Designing a minibinder for a Pseudomonas glutathione S-transferase family protein

A phenylalanine near the end of the target's chain offers a broad, greasy ring for a binder to gather around. The target is a glutathione S-transferase family protein from Pseudomonas, and the binder is a 63-residue miniprotein. Nothing here is measured in a lab: structures and outcomes alike are computed.

Target sequence: MALNPAGKVPTLVDHTSTPPLVINQSNAIIQFADAKAPGRLAPAHSGPKRDRVLDRYFFFVTDVIGPSHAAFFLRQAGLIDAATVIDQRVIEQLVYAERFLTGDFMAGDQFSMADISAFTIAASIHDRLDWAVLSRLSRWFDAIEARPAVQRGLKAFQNH

Starting binder: MIKIKEFELTDDDGNTVRVTAEYDTDDPDDPYPFSKVVLEFETPPFDPDIIALLARDRISRRR

Modelled complex:
Amino acid sequence: MALNPAGKVPTLVDHTSTPPLVINQSNAIIQFADAKAPGRLAPAHSGPKRDRVLDRYFFFVTDVIGPSHAAFFLRQAGLIDAATVIDQRVIEQLVYAERFLTGDFMAGDQFSMADISAFTIAASIHDRLDWAVLSRLSRWFDAIEARPAVQRGLKAFQNH
Amino acid sequence: MIKIKEFELTDDDGNTVRVTAEYDTDDPDDPYPFSKVVLEFETPPFDPDIIALLARDRISRRR
């Protein structure tokens, strides 16, 4: 049975604005978080390092997460063979991202929003990845997962 | 049946976000049955890692 995905899109409400700011898109919420804490999710100033973060961030948003949503809708419509083709592409794109890990993170030597978008989709399809042959991605995933803030986020619904 | 889950998280700087979600007790096959997740706060900035994790999309978990 397929779920209605419209009901699972998060909303952020920022009451520091008058009237309150409402953001309904998960990837816009991440951009909002970056803007509120300059330097934490991307370099604070424009430049090549920030451009690389956005390049990698949108790779995961548009080439991995977006197609994964499309496969879900095709499966919901009963188009299983078509959904399977797209799911295979999603896996291939995430496997391709192992090339980005020349260092510790998806967009360089510092944790960024690119790691958040990558971790989100990698966690979502975790059981479909052959981690035994993905040594860089495996080490990266474990390192991101071990971050205290990530642990608090992952456990939030479990603990409450 | 649709129920409401509500809780508050605090980051390392003492800032809080209130989380409200709906969940359907009649869908036992969904390992993450939460929908309409709302994140509310009055004292920014909240830990961006936690916000980003709570904002993630769950659609791709279904096959």

That phenylalanine is the target's F157, initially touched by binder F7, V19, F34, V37 and L54. The binder's third strand pairs with the target's backbone at T11, V13 and H15, while its helix lies against target helices. Every substitution is in the binder, and each variant is compared with the current lead, the best design so far.

Are V to M at position 37 and E to L at position 40 predicted to strengthen or weaken binding? To weaken it. Binder V37 rests on target P10 and F157, and binder E40 on target V13. The variant has no reliable pose, so contacts cannot explain the loss.

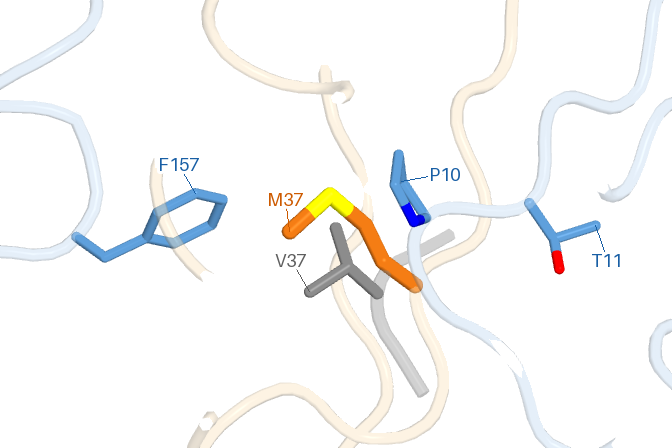
V to M at position 37 near target P10, T11 and F157, with the old side chain gray, the new one orange and target residues blue. In every panel, a dashed line is a polar contact in that particular model; the description keeps to bonds found in a majority of the models.

Do P to V at position 44 and R to I at position 63 compromise predicted binding? No, it stays about level. Loop position 44 trades target T16 for K36, and the previously unengaged chain end settles on target I125 and R128. New contacts need not bring a gain.

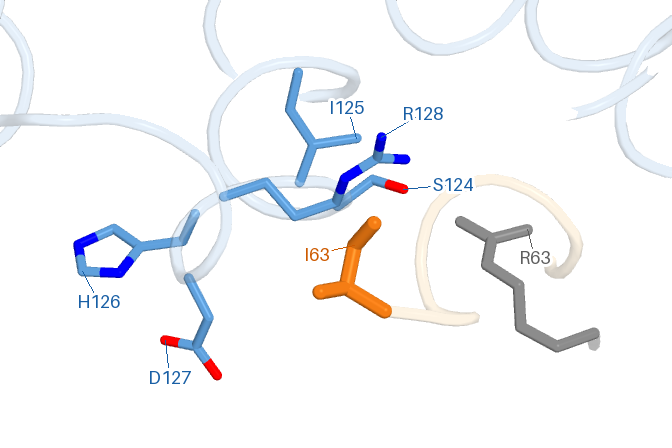
R to I at position 63 near target I125 and R128, with the old binder laid onto the new pose.

Would D to M at position 30 and A to W at position 52 tighten or loosen the modelled grip? Neither, likely. Loop position 30 gives up its salt bridge to target K8. In the helix, the bulky tryptophan keeps target I116 and exchanges I30 for A149 and V150 as the pose shifts.

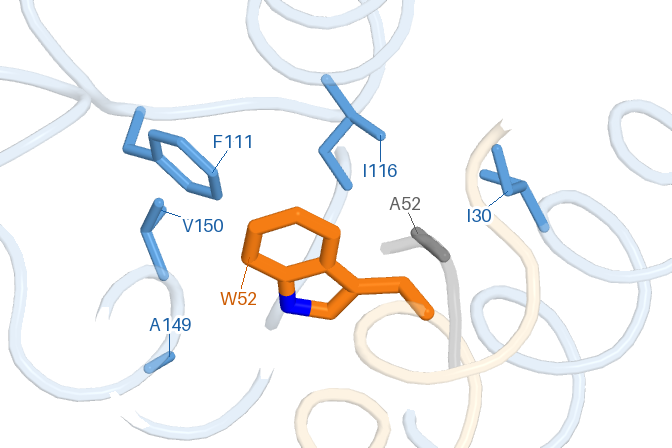
A to W at position 52 among target I30, I116, A149 and V150.

How do F to H at position 7 and D to E at position 49 rate in the prediction: helpful, harmful or neutral? Neutral. On the first strand, histidine loses target F157 and H160 but hydrogen-bonds to the backbone of A156. The pose shifts, yet the helix's glutamate keeps the aspartate's partners, target F111, R147 and A149.

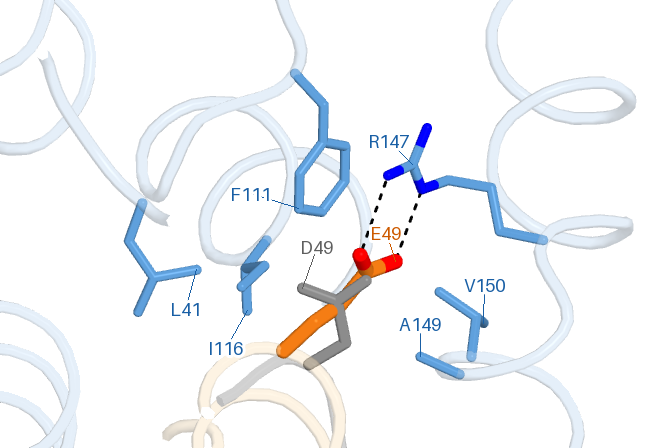
D to E at position 49 beside target F111, R147 and A149.

Should F to L at position 7 and Y to F at position 32 strengthen or weaken predicted binding? Neither; it stays about the same. Leucine retains only target A156, while the new loop phenylalanine leans on target F157 in a shifted pose, perhaps compensating.

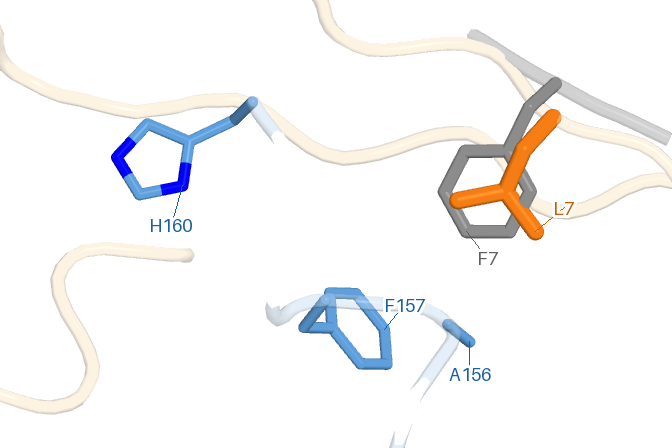
F to L at position 7 near target A156, F157 and H160.

Do P to M at position 48 and D to E at position 49 compromise predicted binding? No, they improve it, and this variant becomes the current lead. At the start of the helix, flexible methionine keeps target A33 and A37, exchanging R40 and L41 for F32 and K36. The longer glutamate forms salt bridges with target R40 as well as R147. Since it brought no gain alongside histidine 7, its value may depend on the methionine.

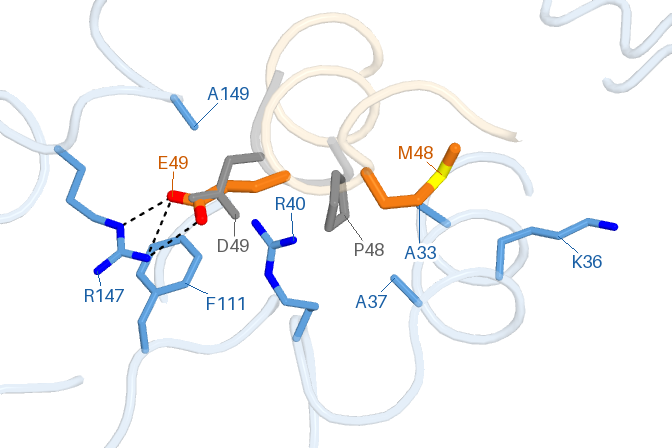
P to M at position 48 and D to E at position 49 near target A33, K36, R40 and R147.

Would L to F at position 54 and R to S at position 56 tighten or loosen the modelled grip? Probably neither. Helix position 54 moves from target G153 to F157, while binder V19 loses that ring. Serine hydrogen-bonds to target T120 but gives up the arginine's contacts with target N27, I30 and I116.

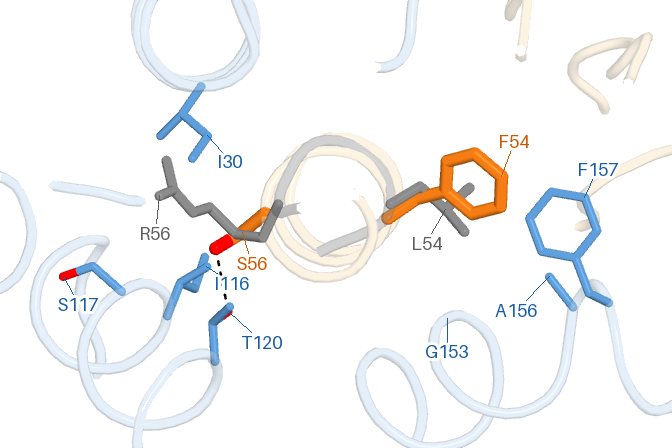
L to F at position 54 and R to S at position 56 near target I30, T120, G153 and F157.

Are E to D at position 40 and I to A at position 50 expected to help, hurt or make no difference? They hurt. In the lead, binder E40 hydrogen-bonds to target H15, and binder I50 lies against target A149 and R152. Shorter side chains may fall short of these partners, but no dependable pose emerges to show it.

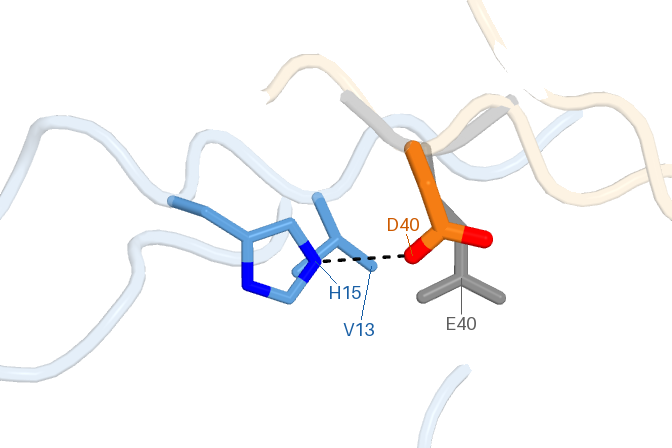
E to D at position 40 beside target V13 and H15.

Are F to L at position 41 and S to N at position 60 predicted to strengthen or weaken binding? To strengthen it, so both are carried forward. Leucine preserves the strand pairing and contact with target D14 and F32, though it releases L12 and T16. Late in the helix, asparagine reaches target S124, whereas serine only grazed the surface. Either could account for the gain.

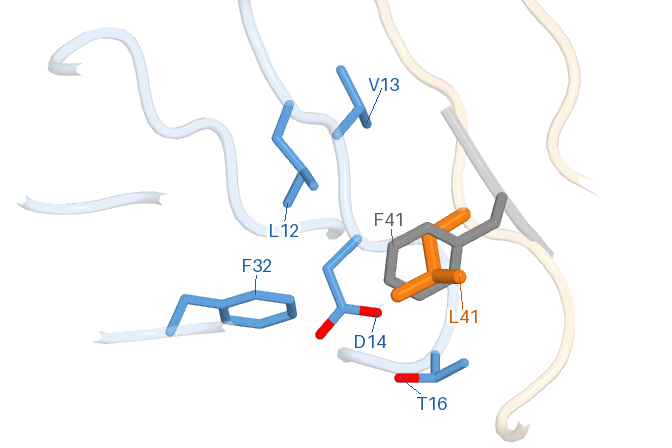
F to L at position 41 among target L12, D14, T16 and F32.

Do V to W at position 37, E to S at position 49, D to E at position 57 and R to W at position 61 compromise predicted binding? Yes. In a shifted pose, tryptophan 37 adds target K8 and V9, glutamate 57 reaches target V9, S26 and H69, and tryptophan 61 finds target D87, I125 and R128. Uncharged serine, however, forfeits the bridges to target R40 and R147, which may outweigh those additions.

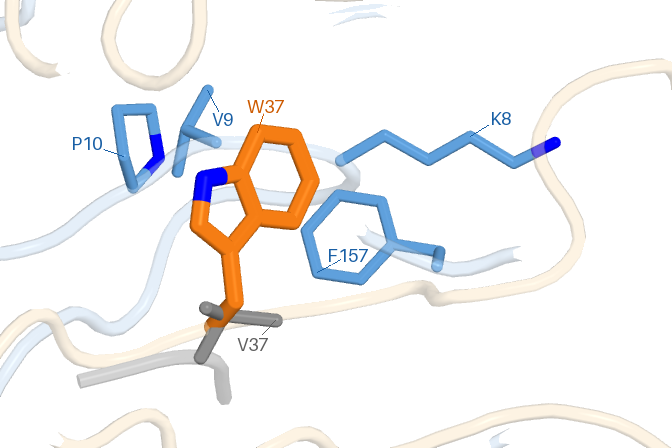
V to W at position 37 near target K8, V9, P10 and F157.

Would I to D at position 50 and A to V at position 52 tighten or loosen the modelled grip? Loosen it greatly. Aspartate puts a charge where isoleucine covered target A149 and R152, and valine adds bulk where alanine skimmed target I30 and I116. Tryptophan was tolerated at 52, which casts suspicion on the aspartate, though no credible pose is available to check.

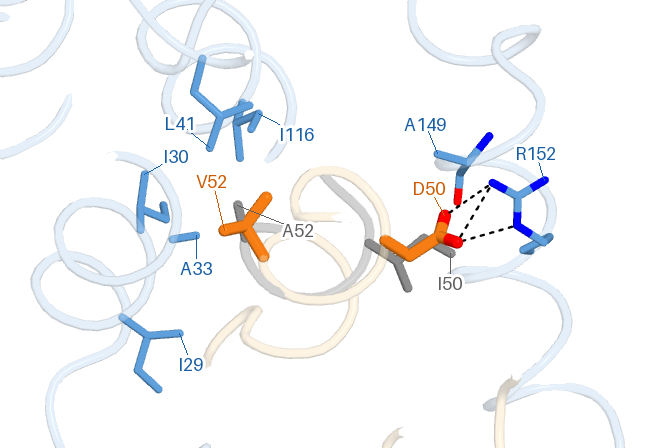
I to D at position 50 and A to V at position 52 near target I30, I116, A149 and R152.

How do V to H at position 19 and E to D at position 49 rate in the prediction? Very harmful. A polar ring replaces the second-strand valine touching target F157, and the acid facing target R40 and R147 shortens. With the pose uncertain, the cause remains open.

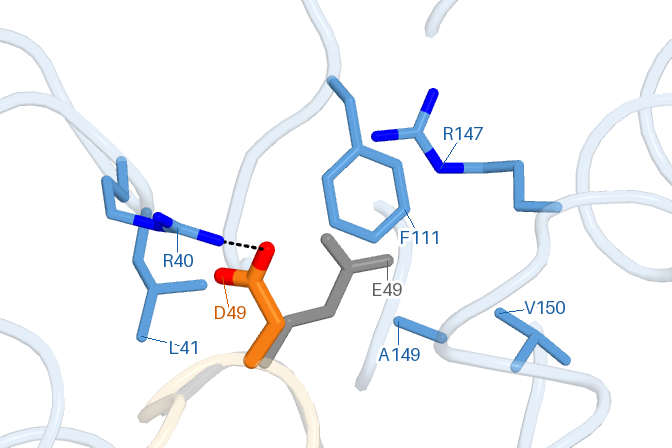
E to D at position 49 near target R40, F111 and R147.

Should E to R at position 40 and A to L at position 55 strengthen or weaken predicted binding? They weaken it sharply. Arginine still touches target H15 but loses the hydrogen bond. In the helix, leucine keeps target I29 and exchanges S26 and I30 for P10. The pose shifts and binder E49 parts from target R40, perhaps because leucine is too large for its slot.

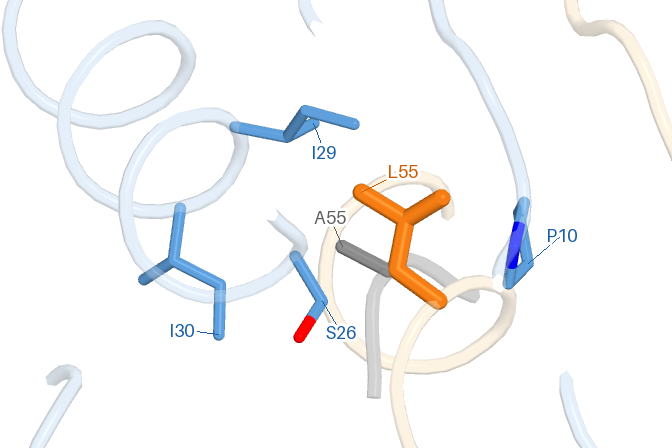
A to L at position 55 among target P10, S26, I29 and I30.

Do D to S at position 30 and E to D at position 49 compromise predicted binding? Yes, they do. Position 30 has no stable contact before or after, which points to position 49. Aspartate holds target R40 but loses R147, F111 and A149, suggesting that this lead needs glutamate's extra reach.

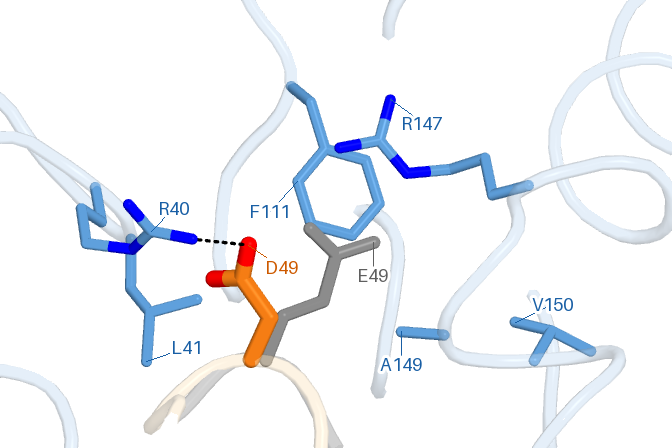
E to D at position 49 beside target R40, F111, R147 and A149.

Would I to P at position 50 and L to F at position 54 tighten or loosen the modelled grip? Loosen it considerably. Proline keeps target A149 but loses R152, and phenylalanine finds no lasting partner where leucine touched target G153. The pose shifts. Phenylalanine was tolerated here earlier, so proline, which can distort a helix, is the likelier cause.

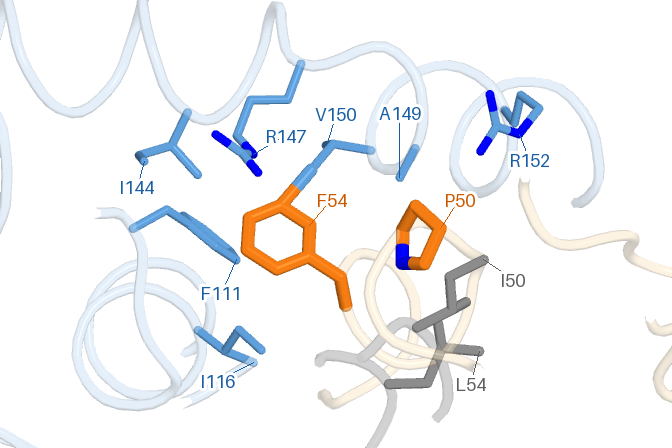
I to P at position 50 and L to F at position 54 near target A149 and R152, with the old binder laid onto the new pose.

Are I to T at position 4, V to T at position 38, A to V at position 55 and R to L at position 56 expected to help, hurt or make no difference? They help, and all are kept. Strand positions 4 and 38 make little or no contact either way. Valine retains target S26 and I29 while trading I30 for P10. Leucine gives up arginine's hydrogen bonds to target S26 and N27, keeps I30 and T120, and adds I116 and S117. Binder A52 and L53 also settle onto target I116, so better hydrophobic packing is a plausible, though unisolated, explanation.

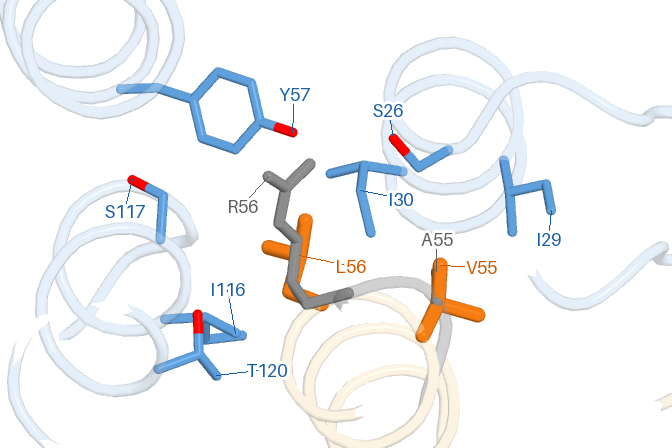
A to V at position 55 and R to L at position 56 near target S26, I29, I30, I116 and T120.

This last variant is the best overall, with a confidently modelled interface and far better predicted binding than the starting design.

Final binder: MIKTKEFELTDDDGNTVRVTAEYDTDDPDDPYPFSKVTLELETPPFDMEIIALLVLDRINRRR

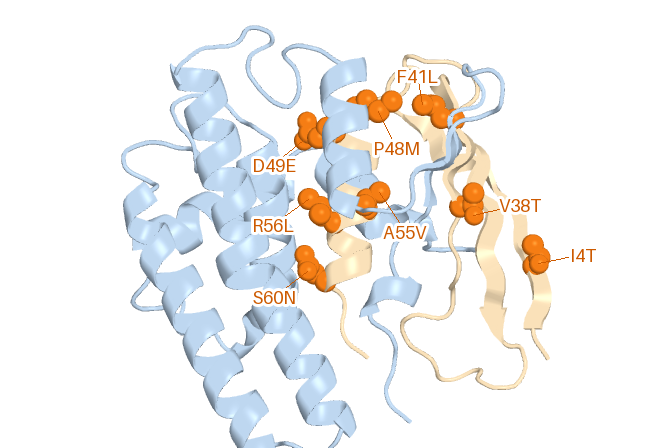
The final complex, with the target pale blue, the binder pale orange and side chains that differ from the start as orange spheres.

What does this target want? The predictions favor a binder whose backbone at positions 37, 39 and 41 pairs with target T11, V13 and H15, and whose hydrophobic side chains surround target F157. Along the helix, they favor methionine at 48 against target A33 and K36, glutamate at 49 spanning target R40 and R147, and isoleucine at 50 over target A149 and R152. Further along, they favor a compact valine at 55, leucines at 53 and 56 around target I116, and asparagine at 60, which in the final design hydrogen-bonds to target H69 and T120.

The predictions discourage shortening binder E49, enlarging V37, replacing E40 or I50, and placing histidine at 19 or leucine at 55, although each was tried only alongside other substitutions. Extra contacts at the binder's tail bring no evident predicted benefit.